The target is a bacterial dinitrogenase iron-molybdenum cofactor biosynthesis domain-containing protein.

Target sequence: MKIAVSSSGETIDHPVDIRFGRAPYFIIVDGDEVEVIKNENIHGAGGVGITTAQMIAEKNVEVVISGNFGPKAFNVLSSAGIKMYSTSGETVSEALESFKKGELKQIDDIYKAPRRFGKGMRGL

Starting minibinder sequence: MNLFEIAEKYLKEMLKAKSLKEIKAIFLKMAKALYKKAPKADKKEIKKIYKKAKKAKTKEELAEELSEVFAFFRDDEKLRKLFYMVFKKILSQ

Structure prediction before any mutation:
């Protein structure tokens, strides 16, 4: 399982950065393999959440652990089929352990109810 | 065509487009078609999406409006995959 964690620094001992779109680093874990990505999108004037989400989606991760996902980032990650979990006050390594134990809360609809074209949308 | 068939048609057309300008033009056609078929309660939001997309100057601005359309179709697995492919295409421009 390939998991991305928003990080304040370059190691799994650093705190999770709760800001998904503006976290300075992402740490990607796949079994025993660890990749560190510097988030260059933080320098953008607009669309930082969308561009960060697309960058992470292109790493083929299955899960993202962070704290706060903006609604635009949520939609891009959701379109890629990525599951999102929230944490606070943990290091990257601690958040990964909490995830493995099923202790993290999954983010379904972060900021508003899902928009839908009424009931029976597929039959419209 | 129903709303799902409309979205599918235009998303596939966007994937064939050769420029951000073409993608934007197709997006605007999709928003108009969705507007005509949408329930009355949803038409105001779709019109807002159309207006913002028409003013979009950057790939990021257009991708933001695509995300607003995606919110209406989030539970459809086939459309989810098409939306992802179009997000990727827009943001690679």

All structures and effects on binding described here are computed predictions, not measurements.

The first variant carries F70Y. In helix 4 of the starting binder, Phe70 lies against the target's Asn75, Ser78 and Ser79. The mutation has a neutral predicted influence on binding. Tyrosine keeps the packing and adds hydrogen bonds to Ser78 and the Ser79 backbone, but small packing losses elsewhere may offset them. The starting design remains the parent.

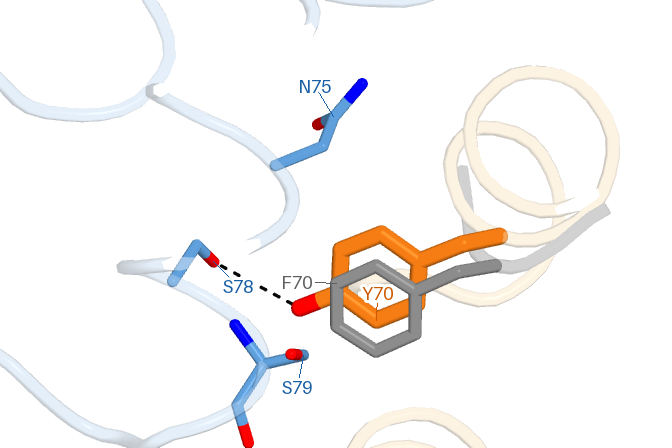
F70Y beside the target's Asn75, Ser78 and Ser79, with the old side chain gray, the new one orange and target residues blue. These views use one predicted model apiece and draw its polar contacts as dashes; only those that persist from model to model count as bonds in the text.

R74M replaces a binder loop arginine that touches the target's Phe74, hydrogen-bonds to Asn75 and forms a salt bridge with Asp109. In this model, it appears to leave the binder far worse at binding, and no reliable bound arrangement emerges. Methionine is long but uncharged, so the arginine's polar interactions probably help to position the binder.

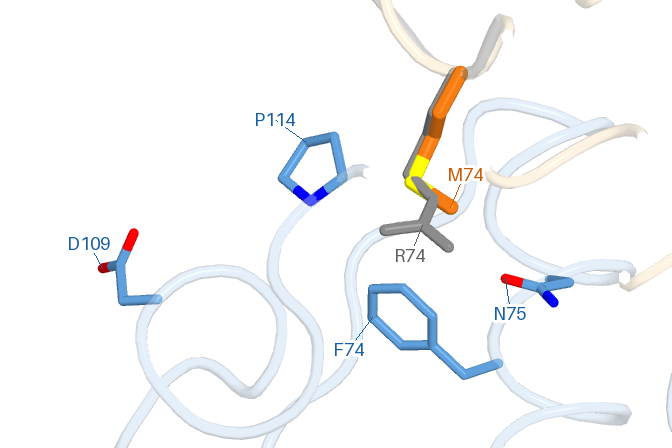
R74M with the target's Phe74, Asn75, Asp109 and Pro114.

Y84W enlarges a ring on binder helix 5 that rests on the target's Ala57, Ser79 and Ala80. Owing to this mutation, the modelled complex weakens. Tryptophan reaches the same residues, but the binder's Phe4 leaves the target's Met121 and Arg122, and its Ala63 leaves Ile50. The larger ring may shift how this parent sits.

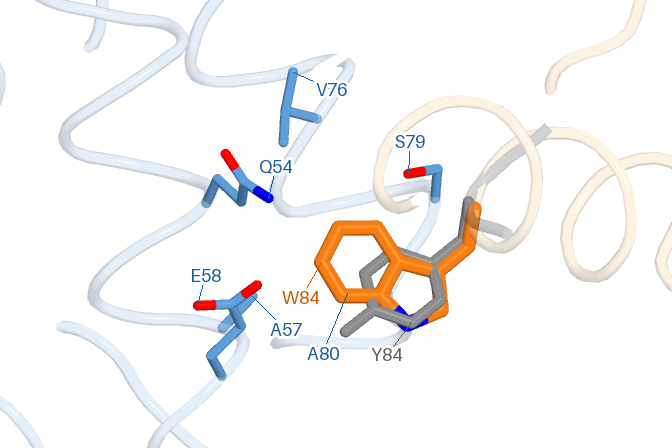
Y84W with the target's Gln54, Ala57, Ser79 and Ala80.

E60V alters a glutamate in binder helix 4 that touches the target's Gly47. It strongly favors predicted binding and gives a new parent. Valine keeps that contact, and the binder's Asn2 now reaches the target's Arg122. A glycine loop offers no positive side chain to pair with a carboxylate, so a compact nonpolar residue may fit better, although the contacts hardly explain so large a gain.

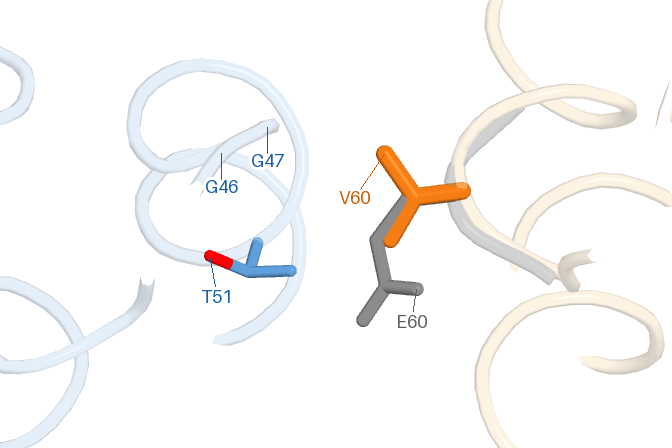
E60V near the target's Gly46, Gly47 and Thr51.

M1P changes the binder's N-terminal methionine, which has no persistent contact with the target. In the model, it leaves the binder better at binding, and it is carried forward. Proline only grazes the target's Leu124, while the binder's Arg74 loses touch with the target's Phe74. The contacts give no clear cause, though a stiffer terminus could help.

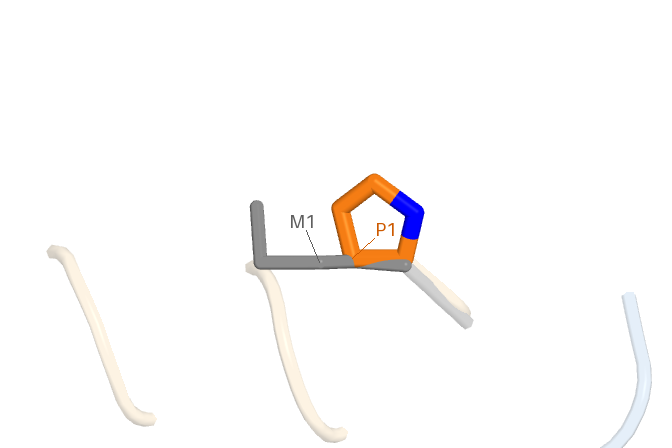
M1P, with no target residue near enough to be drawn.

D42F places an aromatic ring in binder helix 3, where Asp42 lies against the target's Phe117. The predicted complex holds together much as before, and the parent is unchanged. Phe42 touches both Phe117 and Met121, a good chemical match, but the binder's Pro39 loses Phe117. One nonpolar contact may simply replace another.

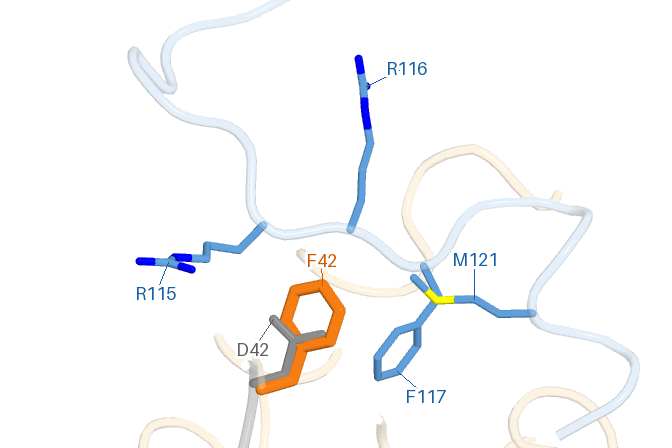
D42F with the target's Arg115, Arg116, Phe117 and Met121.

F4R+F73K+Y84Q exchanges three binder rings for polar side chains. Phe4 contacts the target's Phe117, Met121 and Arg122, Phe73 also meets Phe117, and Tyr84 covers Ala57, Ser79 and Ala80. The combination strongly disfavors predicted binding, and the model finds no convincing placement. Losing nonpolar surface at separate patches is a plausible cause, but no single mutation can be blamed.

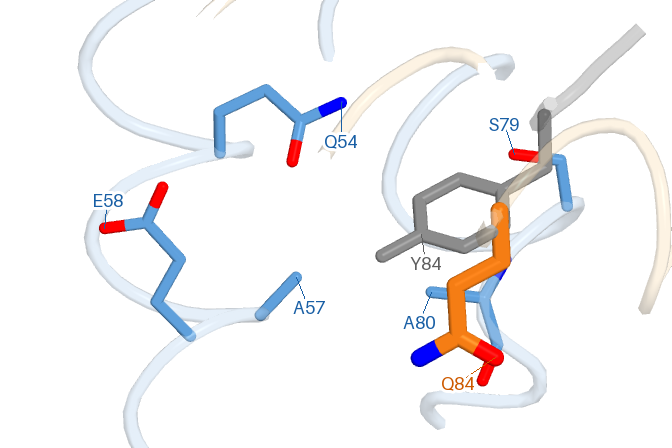
Y84Q, from F4R+F73K+Y84Q, with the target's Gln54, Ala57, Ser79 and Ala80.

R74M returns on the current parent, where the binder's Arg74 pairs with the target's Asp109, leans on Tyr111 and sits near the like-charged Arg116. In this model, the binder again appears far worse at binding. Met74 settles against the target's Phe74 and Lys112, and the binder's Asn2 and Phe4 lose contacts. Nonpolar packing seems a poor substitute for the guanidinium group, even with a positive neighbor nearby.

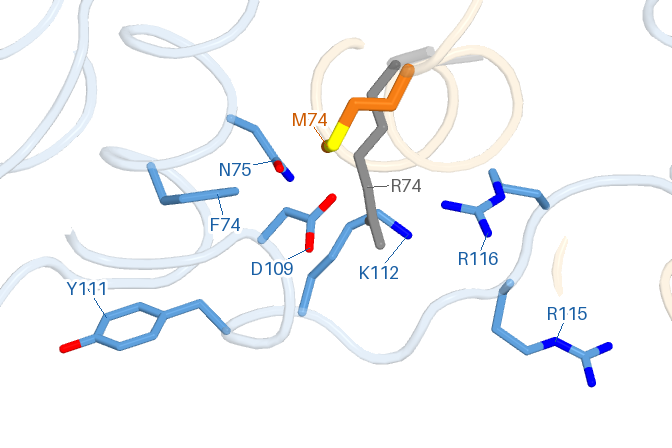
R74M with the target's Phe74, Asp109, Tyr111, Lys112 and Arg116.

R74P removes the same arginine, with its contacts to the target's Asp109 and Tyr111, and constrains the binder loop. The modelled complex weakens, though less than with methionine. Pro74 touches the target's Arg116, but the binder's neighboring Ala71 and Asp75 lose packing. Neither replacement can form a salt bridge or donate a side-chain hydrogen bond, which may explain why both fall short.

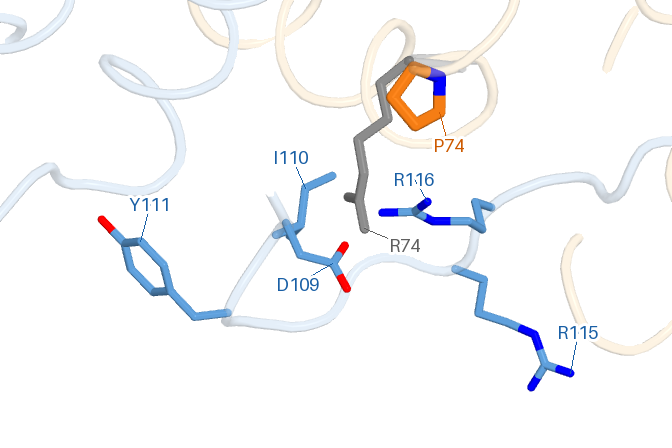
R74P with the target's Asp109, Tyr111, Arg115 and Arg116.

P1N+A63V+F70M alters the binder's Pro1, which grazes the target's Leu124; Ala63, which touches Ile50; and Phe70, which covers Asn75, Ser78 and Ser79. Together they strongly disfavor predicted binding. Asn1 makes no lasting contact, Val63 keeps Ile50, and Met70 loses Ser78. The binder's Arg80 also lets go of Ser78 and the Ser79 backbone. A ring at position 70 may support this patch, although its effect is not isolated here.

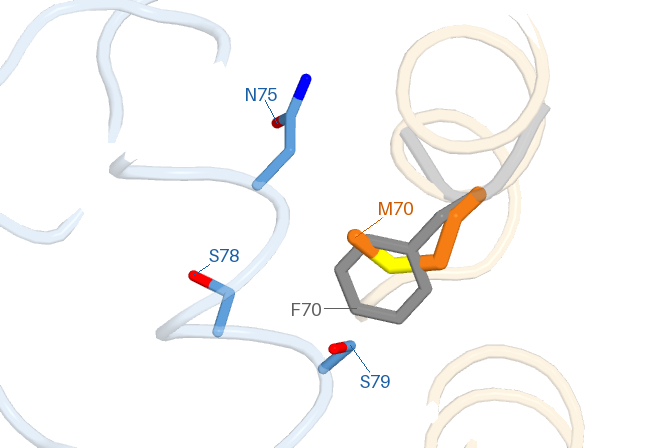
F70M, from P1N+A63V+F70M, with the target's Asn75, Ser78 and Ser79.

In D42F+E45K+F70Y, the binder residues replaced are Asp42, against the target's Phe117; Glu45, in a salt bridge with Arg115; and Phe70, over Asn75, Ser78 and Ser79. In the model, this variant binds better, and it becomes the parent. Phe42 spreads across Arg116, Phe117 and Met121, and Tyr70 hydrogen-bonds to Ser78 and the Ser79 backbone. Lys45 gives up the salt bridge and puts a like charge near Arg115, so that pairing seems dispensable. D42F and F70Y were each neutral alone and E45K is never tried alone, so the credit belongs to the set.

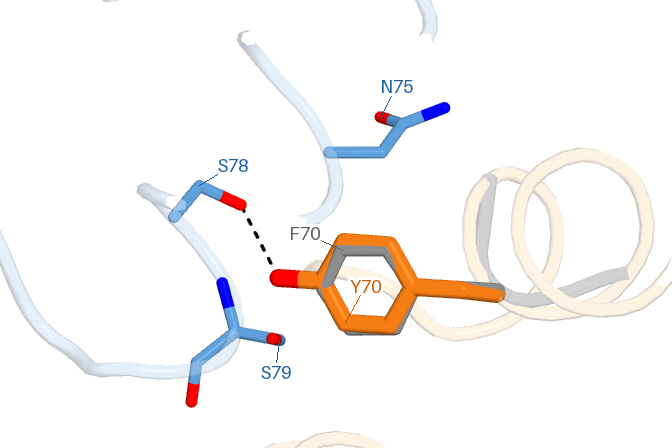
F70Y, from D42F+E45K+F70Y, with the target's Asn75, Ser78 and Ser79.

P39S changes a binder loop proline that now rests on the target's Met121 and Leu124. Owing to this mutation, the predicted complex weakens. Ser39 forms a backbone hydrogen bond with Leu124, which also gains other binder neighbors, but the binder's Asn2 loses the target's Arg122 and its Leu3 loses Phe117. Proline's rigid, nonpolar ring probably helps to arrange this end of the target against the binder's N-terminus.

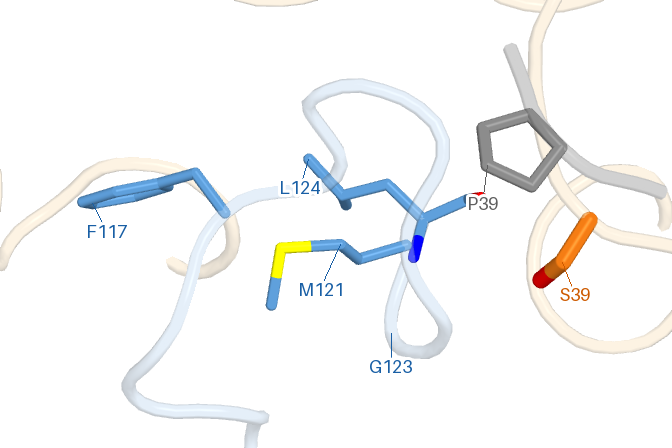
P39S with the target's Phe117, Met121, Gly123 and Leu124.

L3E+K81R+F87M involves binder helices 1 and 5. Leu3 contacts the target's Phe117 and Leu124, with a backbone hydrogen bond to the latter; Lys81 brushes Ser79; and Phe87 lies on Val76 and Ser79. The set disfavors predicted binding. Glu3 keeps only Phe117, Arg81 has no stable partner, and Met87 keeps only Val76. Thinner packing at both sites could account for the decline.

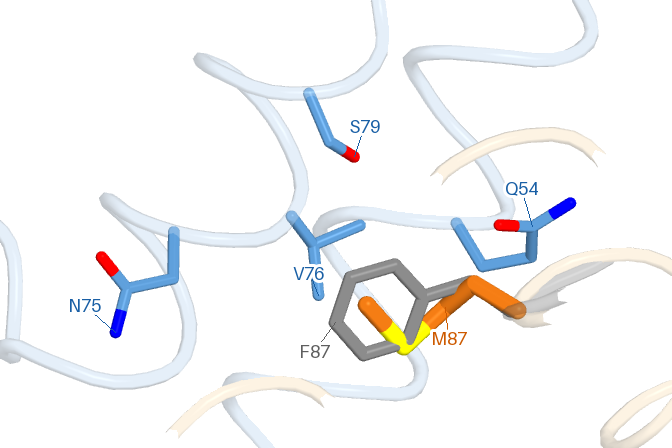
F87M, from L3E+K81R+F87M, with the target's Gln54, Asn75, Val76 and Ser79.

L3D changes only the binder leucine that meets the target's Phe117 and Leu124. In this model, it appears to leave the binder worse at binding. Asp3 makes glancing contact with Phe117 and Lys119 and loses Leu124, while the binder's Asn2 releases the target's Arg122. The same losses accompanied Glu3, suggesting that a carboxylate is ill suited to this hydrophobic patch.

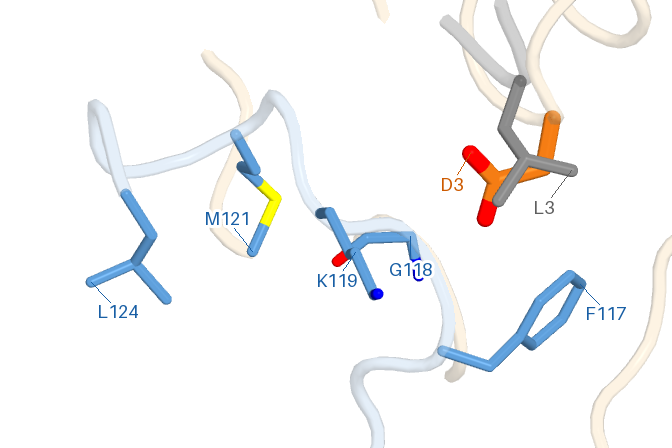
L3D with the target's Phe117, Lys119, Met121 and Leu124.

E68Y+F72Y+Y84L replaces the binder's Glu68, in a salt bridge with the target's Arg115; Phe72, which meets Phe117 through packing and a backbone hydrogen bond; and Tyr84, over Ala57, Ser79 and Ala80. The modelled complex weakens greatly and has no dependable geometry. The lost charge pair, the added hydroxyl near Phe117 and the missing ring at position 84 could each contribute.

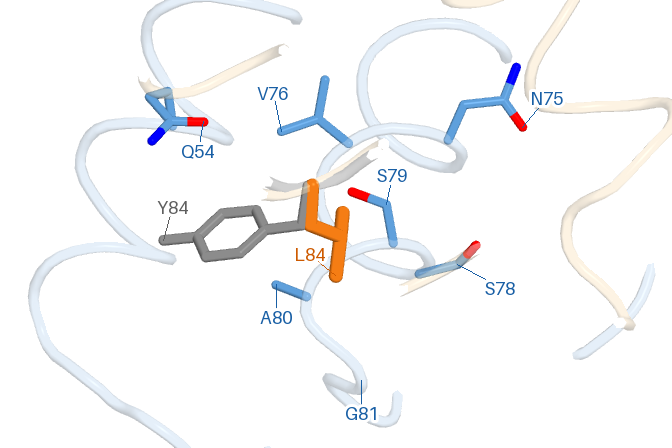
Y84L, from E68Y+F72Y+Y84L, laid onto the parent's pose with the target's Gln54, Val76, Ser79 and Ala80.

L3E+E64M+Y84Q combines mutations at the binder's Leu3, on the target's Phe117 and Leu124; Glu64, which touches Ile50 and pairs with Lys72; and Tyr84, on Ala57, Ser79 and Ala80. It strongly disfavors predicted binding. Glu3 again loses Leu124, and Met64 keeps the packing without the salt bridge. Gln84 hydrogen-bonds to Gln54 and Ser79 but leaves Ala57. The new polar contacts apparently cannot make up for the combined losses.

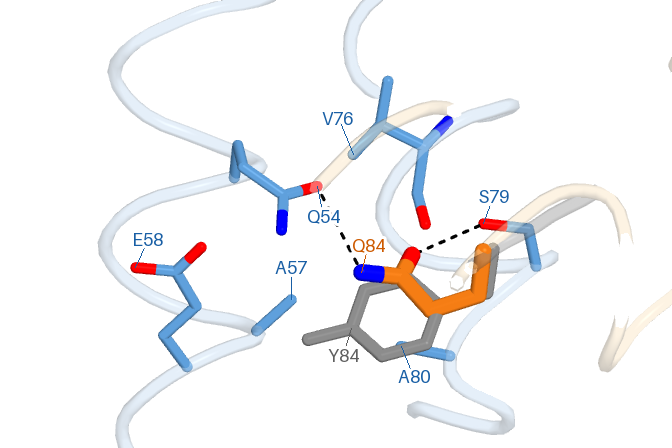
Y84Q, from L3E+E64M+Y84Q, with the target's Gln54, Ala57, Ser79 and Ala80.

E64D+Y84M+L91S shrinks three binder side chains. Glu64 reaches the target's Ile50 and Lys72, Tyr84 covers Ala57, Ser79 and Ala80, and Leu91 rests on Ile50 and Gln54. In the model, the binder becomes far worse at binding and cannot be placed with confidence. Smaller residues probably leave the target's helices poorly covered, though the separate effects are unknown.

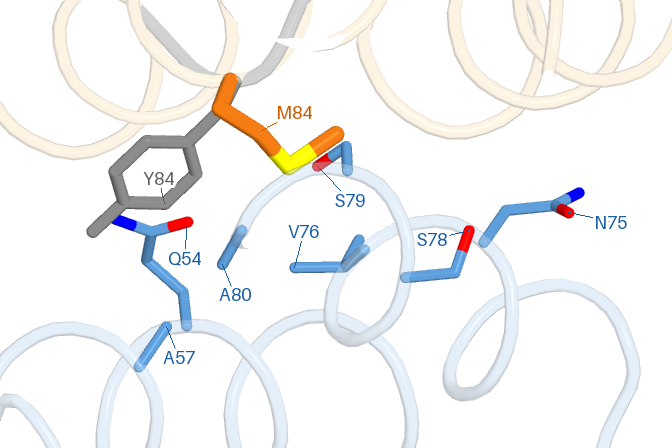
Y84M, from E64D+Y84M+L91S, laid onto the parent's pose with the target's Gln54, Ala57, Ser79 and Ala80.

S67Q lengthens a residue in binder helix 4 whose backbone hydrogen-bonds to the target's Asn75. Owing to this mutation, the predicted complex weakens. Gln67 touches Val76 and hydrogen-bonds to Ser79, but the bond to Asn75 disappears. The binder's Ala63 also leaves the target's Ile50, and its Ala71 and Arg74 leave Tyr111. The longer side chain may displace a closely fitting helix.

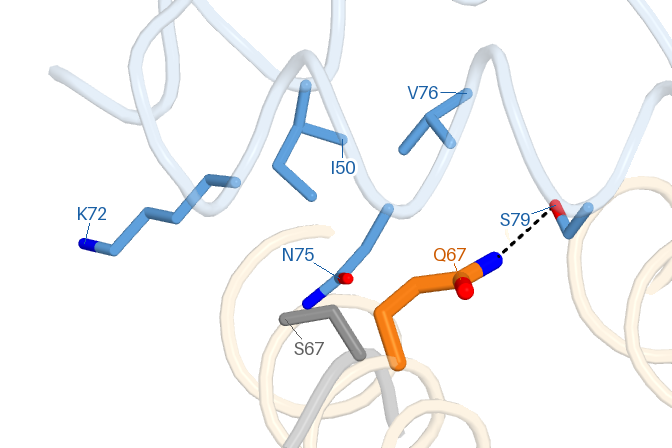
S67Q with the target's Ile50, Lys72, Asn75, Val76 and Ser79.

Y84W is tried on the current parent, whose Tyr84 still lies on the target's Ala57, Ser79 and Ala80. Here it has a neutral predicted influence on binding and is not kept. Tryptophan retains those contacts and adds Gln54, while the binder's Ala63 again loses the target's Ile50. The binder's Phe4 holds its contacts this time, which may be why a mutation that hurt the starting design is now tolerated.

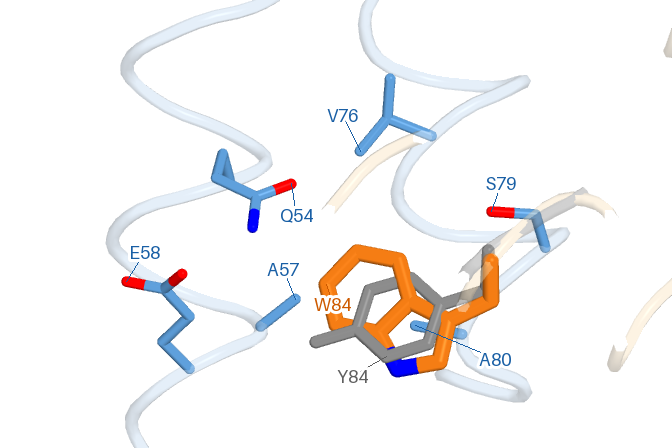
Y84W with the target's Gln54, Ala57, Ser79 and Ala80.

The best design overall carries M1P+D42F+E45K+E60V+F70Y. It is predicted to bind far better than the starting design, with a confidently modelled interface.

Final sequence: PNLFEIAEKYLKEMLKAKSLKEIKAIFLKMAKALYKKAPKAFKKKIKKIYKKAKKAKTKVELAEELSEVYAFFRDDEKLRKLFYMVFKKILSQ

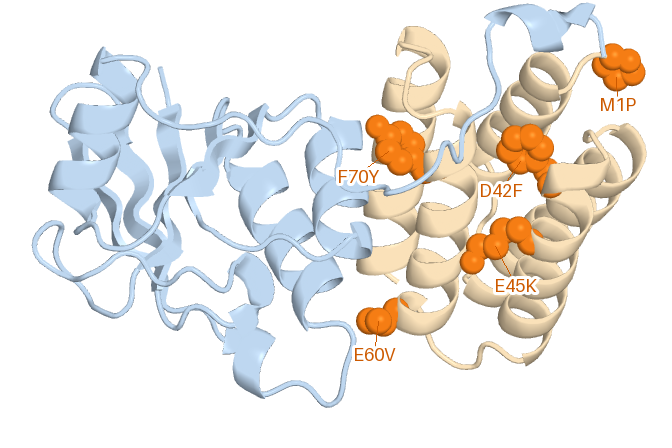
The final complex, with the target pale blue, the binder pale orange and the side chains that differ from the start as orange spheres.

The predictions favor a binder that holds both the target's helical face and its C-terminal stretch. On the helical face, they favor an aromatic ring at binder position 70, over the target's Asn75, Ser78 and Ser79, and another at 84, over Ala57, Ser79 and Ala80. Tryptophan at 84 is no improvement on tyrosine, and every variant without a ring there fares far worse, though always alongside other mutations. The binder's Phe87 and Leu91 add nonpolar cover. Position 67 does better with serine than glutamine, and position 60, facing the target's glycine loop, does far better with valine than glutamate.

Around the target's Phe117, Met121 and Leu124, the favored design offers a hydrophobic cluster of Leu3, Phe4, Pro39, Phe42, Phe72 and Phe73, with proline at its N-terminus. Between the two regions, the binder's Arg74 is the clearest preference, making polar contacts near the target's Tyr111 and Arg115. The binder's Glu64, Glu68, Asp75 and Asp76 pair with the target's Lys72, Arg115, Arg116 and Arg122, respectively, although none is tested alone. The predictions argue against removing Arg74, putting an acid at position 3, replacing Pro39 with serine, or gaining hydrogen bonds at the cost of existing packing.